The binder covers a largely hydrophobic stretch of β-strands, together with an exposed strand edge and a neighbouring helix, on a DUF424 domain-containing protein from Sulfolobaceae. It is a nanobody whose CDR2 pairs with that edge through backbone hydrogen bonds, while CDR1 and CDR3 rest on nearby side chains. All structures and binding outcomes here are predictions, with no measurements behind them.

Target sequence: MKVSLNIIRREGYVFVNICEPELIGKTFKEGEVNLVINKEFYEGQEVSLDYAFSLLDEANVVSIVGNKIIEEAVKRGFLKEEGVISIQGVKFAQIYNM

Starting nanobody: QVQLVESGGGLVQAGGSLRLSCAASGFTFSFLLMAWYRQAPGKQRELVAAILSPGLLLYADFVKGRFTISRGNAKNTVYLQMNSLSVEDTAVYYCATGDRLSSTLRWDYWGQGTQVTVSS

Predicted complex (target, then binder):
């Protein structure tokens, strides 16, 4: 599968942001709360999932957004289930390499 | 010690704007979960906006696009830009933070609050 990869350098930190392309820039509503997936942070180059996963140790913060990406990351042992947040049916997680 | 200091509250006429600031100290990381809550007299504290991770934002539905949460260039600073204020936005606004994501959002540290009063 193809995923969006955006690498951002800010305040001396490296962020690797991985998102399913169809989610970027969308707002998801559940009850009284809206989840916004910011285009500036998540829009990037479309790459293979395997390539994106090769970068998980390369950044200070990895942000992963999308149900399919998250499920595969858990399956491969990159994430634990208790570290996954689900809001409005959208799963996301972070990995900190500090 | 972790400290959260809100500023920017005050009296403003309806239709006006205010920018709230929150500075966190006693932490070494710029990546903490940051949120704004508010509480009007006689009401429960309610979420206004949050940053869950860089670029992943929550807004209460009542915000209706009027408020924007953002991080400042300085470490551990978050802002709430409030536009098109109405009397119903009158409340004490609190900054909150937590040091990790979990399946249940938890806010470990809270500021003292800053009063926002909107006059008609």
């Amino acid at each position: 599968m193809k995923v969006s990869l955006n690498i951002i350098r800010r305040e001396g930190y490296v962020f690797v942001n991985i998102c399913e392309p169809e989610l970027i820039g969308k707002t998801f509503k559940e009850g009284e709360v809206n989840l916004v997936i910011n285009k500036e942070f998540y829009e990037g180059q479309e790459v293979s999932l395997d390539y994106a996963f090769s970068l998980l140790d390369e950044a200070n913060v990895v942000s992963i957004v999308g149900n399919k990406i998250i499920e595969e990351a858990v399956k491969r042992g990159f994430l634990k289930e208790e570290g996954v947040i689900s809001i409005q049916g959208v799963k996301f997680a972070q990995i900190y390499n500090m | 010690q972790v400290q959260l200091v809100e500023s920017g509250g005050g009296l403003v006429q309806a239709g006006g704007s205010l920018r709230l600031s929150c500075a966190a100290s006693g932490f070494t990381f710029s990546f903490l979960l940051m949120a704004w809550y508010r509480q009007a007299p006689g009401k429960q504290r309610e979420l206004v906006a949050a940053i869950l991770s860089p670029g992943l934002l929550l807004y209460a539905d009542f915000v209706k696009g009027r408020f924007t949460i953002s991080r400042g260039n300085a470490k551990n600073t978050v802002y709430l830009q409030m536009n098109s204020l109405s009397v119903e936005d009158t409340a004490v606004y609190y900054c909150a933070t937590g040091d990790r994501l979990s399946s249940t959002l938890r806010w470990d540290y809270w500021g003292q609050g800053t009063q926002v009063t909107v006059s008609s």

Numbering is sequential along each chain and follows no antibody scheme. Each round mutates the reference, meaning the best design so far, and is judged against it.

## Round 1: position 53

S to G at position 53 improves the modelled interface. The CDR2 serine lies against target Q94, which glycine hardly reaches. Binder P54 gains contact with target S63, while binder L56 leaves target L35. Removing the side chain may let the turn settle more closely. This design becomes the reference.

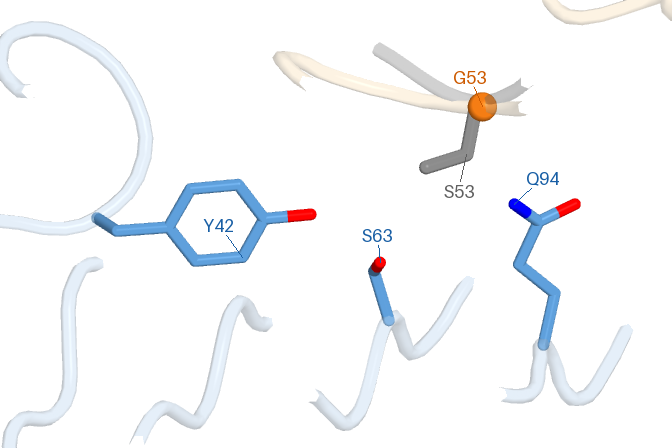
S to G at position 53, with the old side chain gray, the new residue orange and target Y42, S63 and Q94 blue. These views use one predicted model apiece and draw its polar contacts as dashes; the text counts only contacts that most of the models share.

## Round 2: positions 102 and 104

Together, S to T at position 102 and T to S at position 104 are predicted to strengthen binding. Position 102 only grazes the target, and 104 has no lasting contact before or after. The benefit may be indirect: binder L101 reaches target F92 and binder S103 hydrogen-bonds to the backbone of target S86, although binder R100 leaves target Y96. Both CDR3 mutations carry forward.

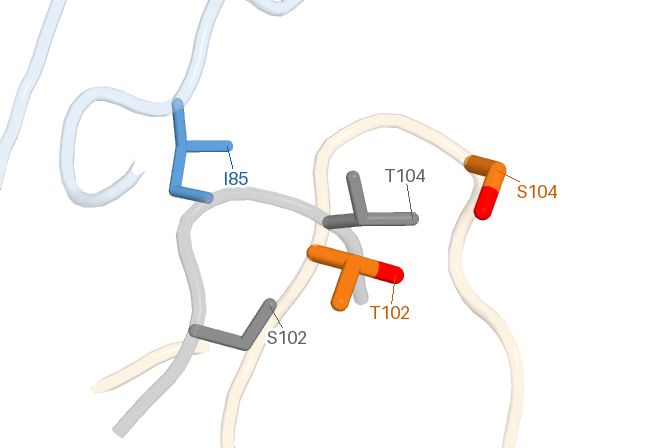
S to T at position 102 and T to S at position 104, with target I85 and the old binder overlaid on the new pose.

## Round 3: positions 29, 56 and 58

With F to I at position 29, L to I at position 56 and L to M at position 58, the design is inferior by the score. Binder I29 loses target M98, binder I56 loses target I37, and binder M58 trades target L35 for I87. Binder S103 also loses its hydrogen bond. All three positions stay hydrophobic, suggesting that shape matters, but none can be blamed alone.

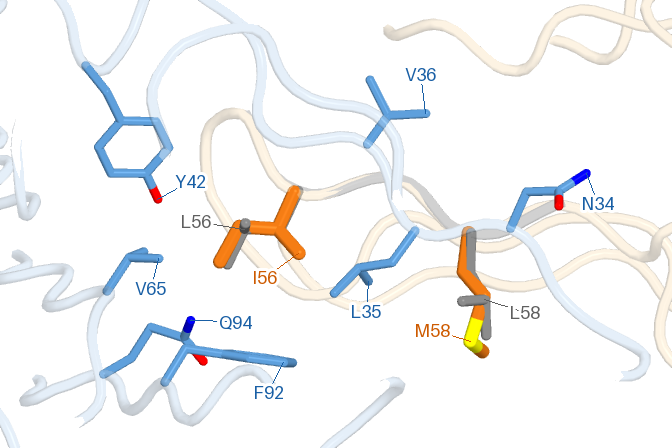
L to I at position 56 and L to M at position 58, among target L35, Y42, V65 and F92.

## Round 4: positions 29, 101 and 105

F to M at position 29, L to I at position 101 and L to I at position 105 make the modelled interface deteriorate sharply. Binder M29 exchanges target Y96 for Y13, binder I101 exchanges target F92 for Q94, and binder I105 meets target I85. Binder S103 bonds to target E82 instead of S86, so CDR3 may have shifted unfavorably.

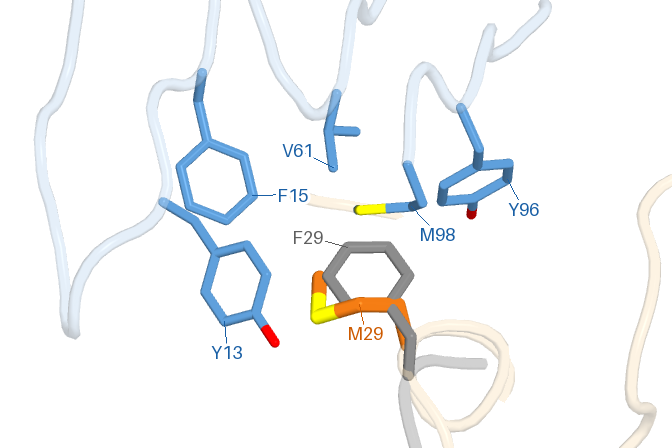
F to M at position 29, near target Y13, Y96 and M98.

## Round 5: positions 31, 53 and 101

Combining F to N at position 31, G to T at position 53 and L to P at position 101 is predicted to weaken binding greatly. Neither residue at 31 holds a steady contact. Binder T53 hydrogen-bonds to target Y42 and touches F92 and Q94, but binder P54 loses target S63 and Q94. Binder P101 gives up leucine's packing against target I85 and F92, and the binder's S103 bond disappears. These losses plausibly outweigh the gains.

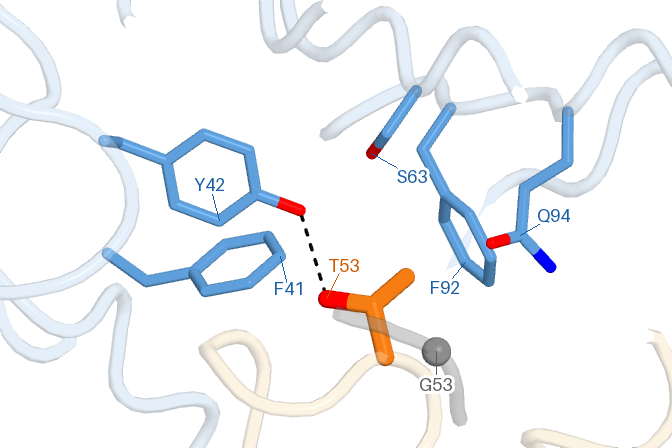
G to T at position 53, beside target Y42, F92 and Q94.

## Round 6: position 105

L to W at position 105 is far inferior by the score. Tryptophan rests against target I87, which leucine only brushes, but binder S103 loses its bond to target S86. Accommodating the large ring may pull CDR3 out of place.

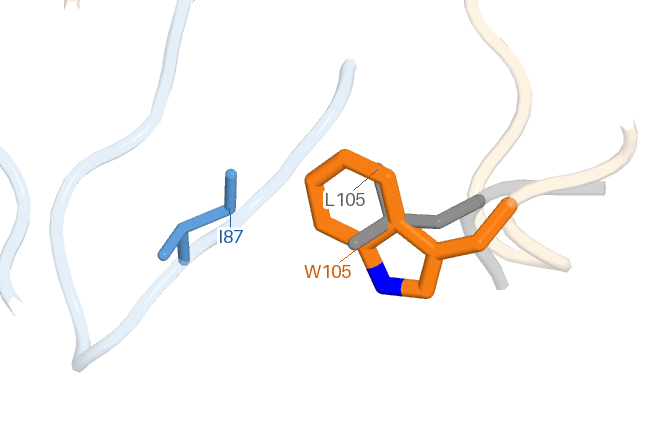
L to W at position 105, with target I87.

## Round 7: positions 54 and 57

After P to E at position 54 and L to I at position 57, the modelled interface deteriorates markedly. Binder E54 forms a salt bridge with target R10 and retains target F15 and F41, but lacks proline's contacts with target S63 and Q94 and its backbone bond to target Y42. The binder's S103 bond also goes. Binder I57 keeps the backbone pairing with target V36, so losing the rigid proline is the likelier cause, though it is not isolated.

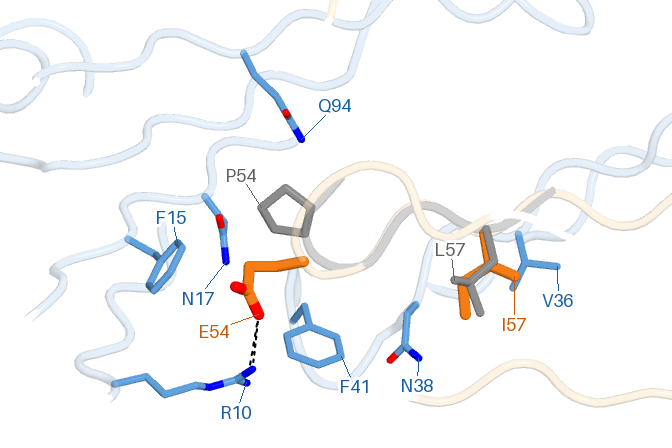
P to E at position 54 and L to I at position 57, with target R10, F15, V36 and F41.

## Round 8: position 56

L to N at position 56 is predicted to weaken binding substantially. Leucine sits among target I37, Y42, V65 and F92. Asparagine hydrogen-bonds to target Y42 and reaches L35 but loses I37 and V65, while binder P54 loses its hold on target Y42, S63 and Q94. A polar amide appears poorly suited to this hydrophobic pocket.

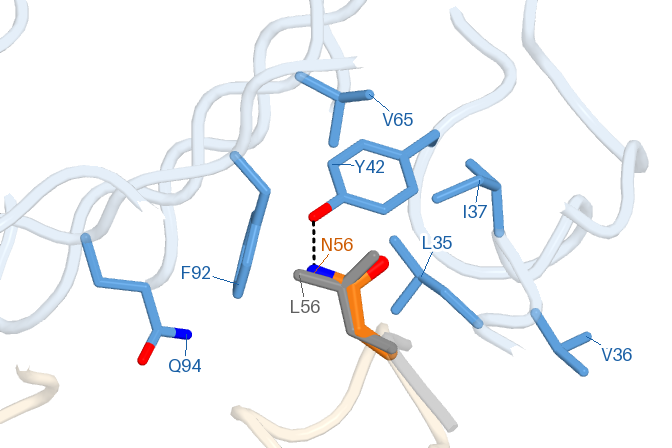
L to N at position 56, among target I37, Y42, V65 and F92.

## Round 9: position 59

Y to W at position 59 leaves the modelled interface about level. Tyrosine's contact with target V36 goes, but the backbone bond to target N34 persists. Binder L47 and D61 gain contacts with target V33 and N34 respectively, perhaps compensating. The reference keeps tyrosine.

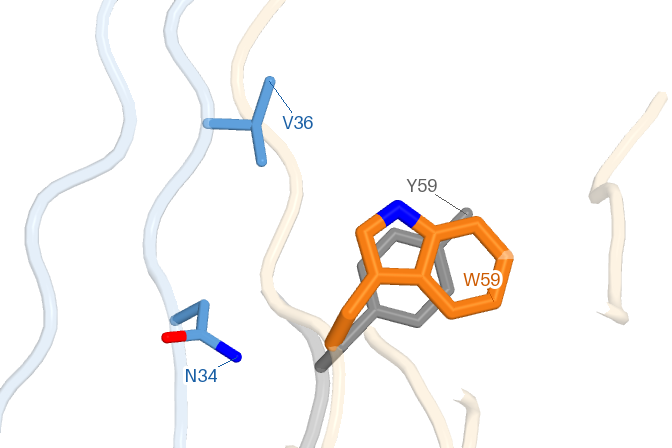
Y to W at position 59, beside target N34 and V36.

## Round 10: positions 58, 101 and 102

L to F at position 58, L to F at position 101 and T to V at position 102 give a design far inferior by the score. In the reference, binder L58 lies on target V33 and L35, and binder L101 on target I85 and F92. Aromatic rings might crowd these sites, but the variant cannot be placed reliably, so no contacts support an explanation.

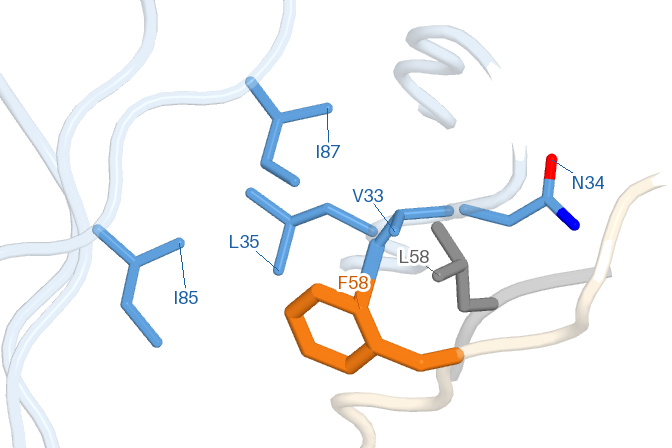
L to F at position 58, with target V33, L35 and I87.

## Round 11: positions 29 and 104

With F to D at position 29 and S to P at position 104, binding is predicted to weaken. Aspartate loses the ring's packing against target Y96 and M98. Binder P104, like serine, makes no stable contact but may constrain neighbouring S103, whose bond disappears. Binder P54 also loses target S63 and Q94. Either mutation could be responsible.

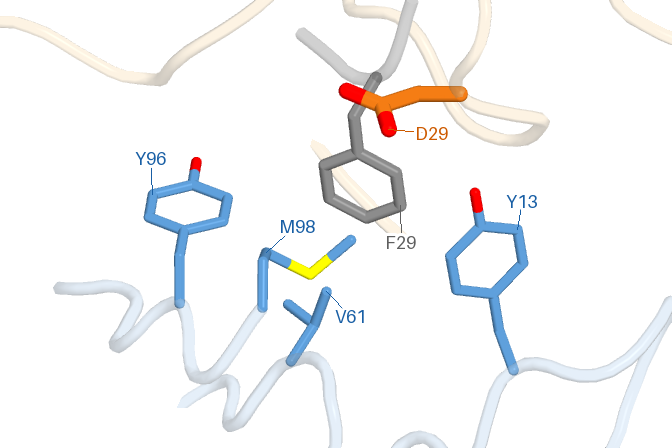
F to D at position 29, near target Y96 and M98.

## Round 12: positions 53, 98 and 102

G to S at position 53, G to S at position 98 and T to S at position 102 cause the modelled interface to deteriorate. Binder S53 regains target Q94 as binder P54 loses target S63 and Q94, and binder L52 loses its backbone bond to that glutamine. Positions 98 and 102 still make little or no contact. Alongside round 1, this suggests that serine at 53 obstructs the turn.

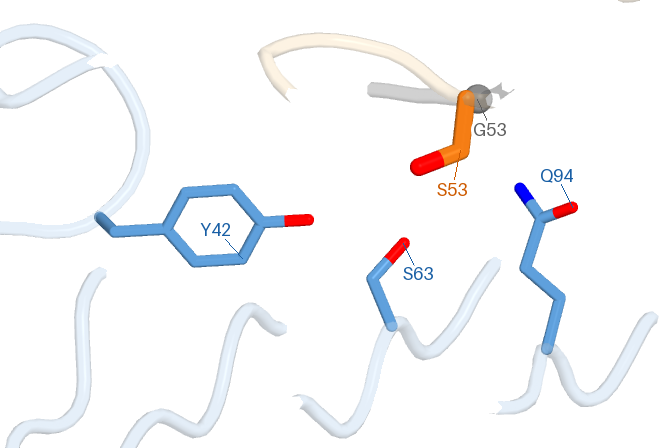
G to S at position 53, with target Y42, S63 and Q94.

## Round 13: position 53

G to R at position 53 is predicted to weaken binding severely. No dependable bound arrangement emerges, so the new contacts are unknown. Arginine probably cannot fit where glycine skims target Q94.

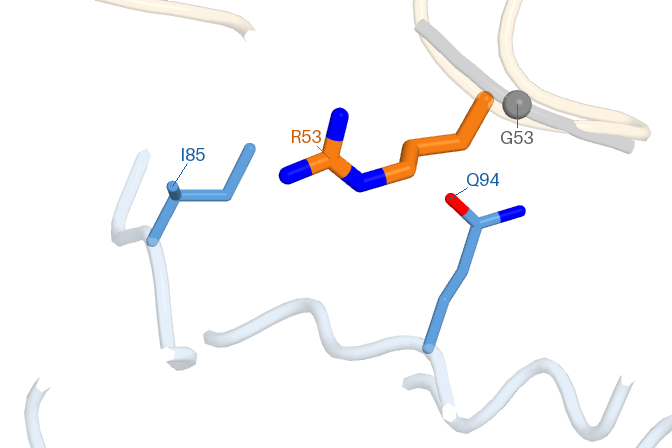
G to R at position 53, with target I85 and Q94.

## Round 14: position 59

Y to V at position 59 is roughly equivalent by the score and is not retained. Like tryptophan, valine loses target V36 while preserving the backbone bond to target N34. This position seems to contribute mainly through its backbone.

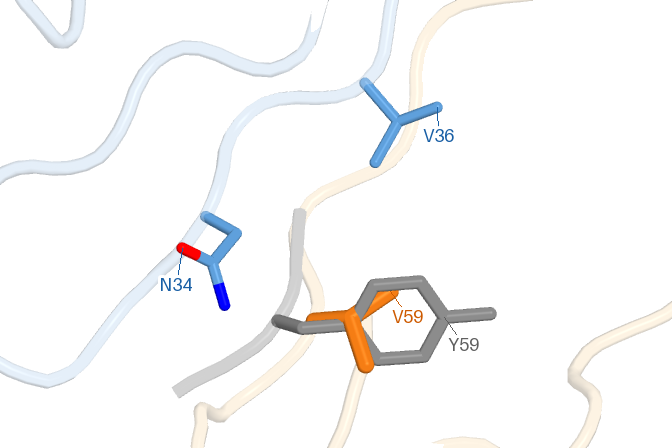
Y to V at position 59, beside target N34 and V36.

## Round 15: position 29

On mutating F to P at position 29, the modelled interface deteriorates. Proline abandons target Y96 and M98 and only grazes target Y13. It probably lacks the reach to cover this patch. The round 2 design remains the reference.

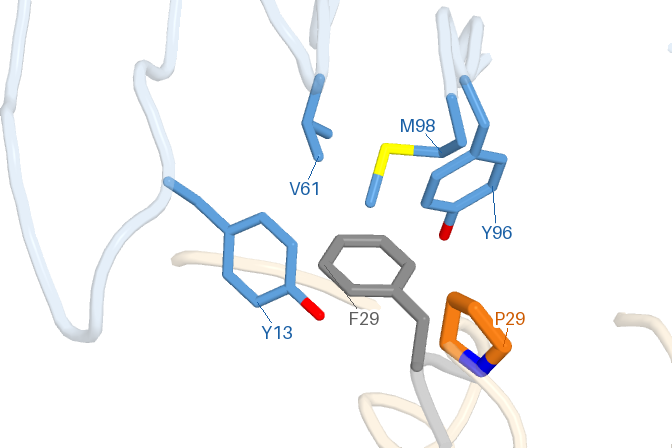
F to P at position 29, near target Y13, Y96 and M98.

## Round 16: positions 29, 33 and 98

F to R at position 29, L to P at position 33 and G to A at position 98 are jointly superior by the score. Binder R29 loses target M98 but keeps Y96, plausibly because a long, cationic side chain suits an aromatic ring. Positions 33 and 98 still lack steady contacts and may shape the loops. Binder F31 gains target F15, binder L47 gains target V33, and binder D61 forms a salt bridge with target K29, although binder L52 loses its bond to target Q94. No mutation earns individual credit, and all three are kept.

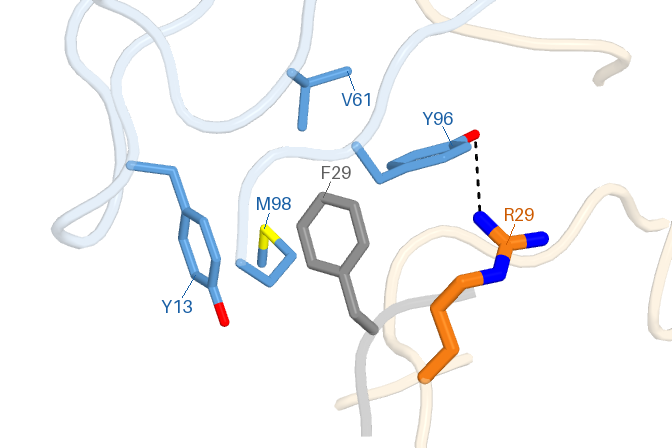
F to R at position 29, near target Y13, Y96 and M98.

## The resulting design

The round 16 design is the best overall, combining the mutations of rounds 1, 2 and 16. It is far superior to the start by the score, and its interface is predicted with confidence.

Final nanobody: QVQLVESGGGLVQAGGSLRLSCAASGFTRSFLPMAWYRQAPGKQRELVAAILGPGLLLYADFVKGRFTISRGNAKNTVYLQMNSLSVEDTAVYYCATADRLTSSLRWDYWGQGTQVTVSS

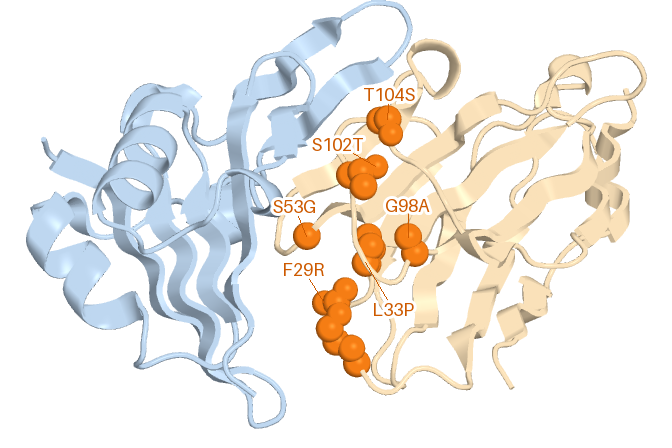
The final complex, with the target pale blue, the binder pale orange and side chains that differ from the start as orange spheres.

## What this target wants

The predictions favor backbone pairing from binder positions 55, 57, 59 and 61 to target N38, V36, N34 and E32, with some side-chain freedom at 59. They favor glycine at 53, proline at 54 and leucine at 56 against the target surface around F41, Y42 and F92. Leucines at 58 and 101 cover adjoining hydrophobic patches, though their replacements appear only in combined mutations. At 29, the preferred designs use phenylalanine or arginine to reach target Y96, and they preserve the bond from binder S103 to target S86.

The predictions argue against larger residues at 53, a polar amide at 56, tryptophan at 105 and proline at 29, and less directly against glutamate at 54 and aspartate at 29. They disfavor a new hydrogen bond or salt bridge gained at the expense of packing around the CDR2 turn.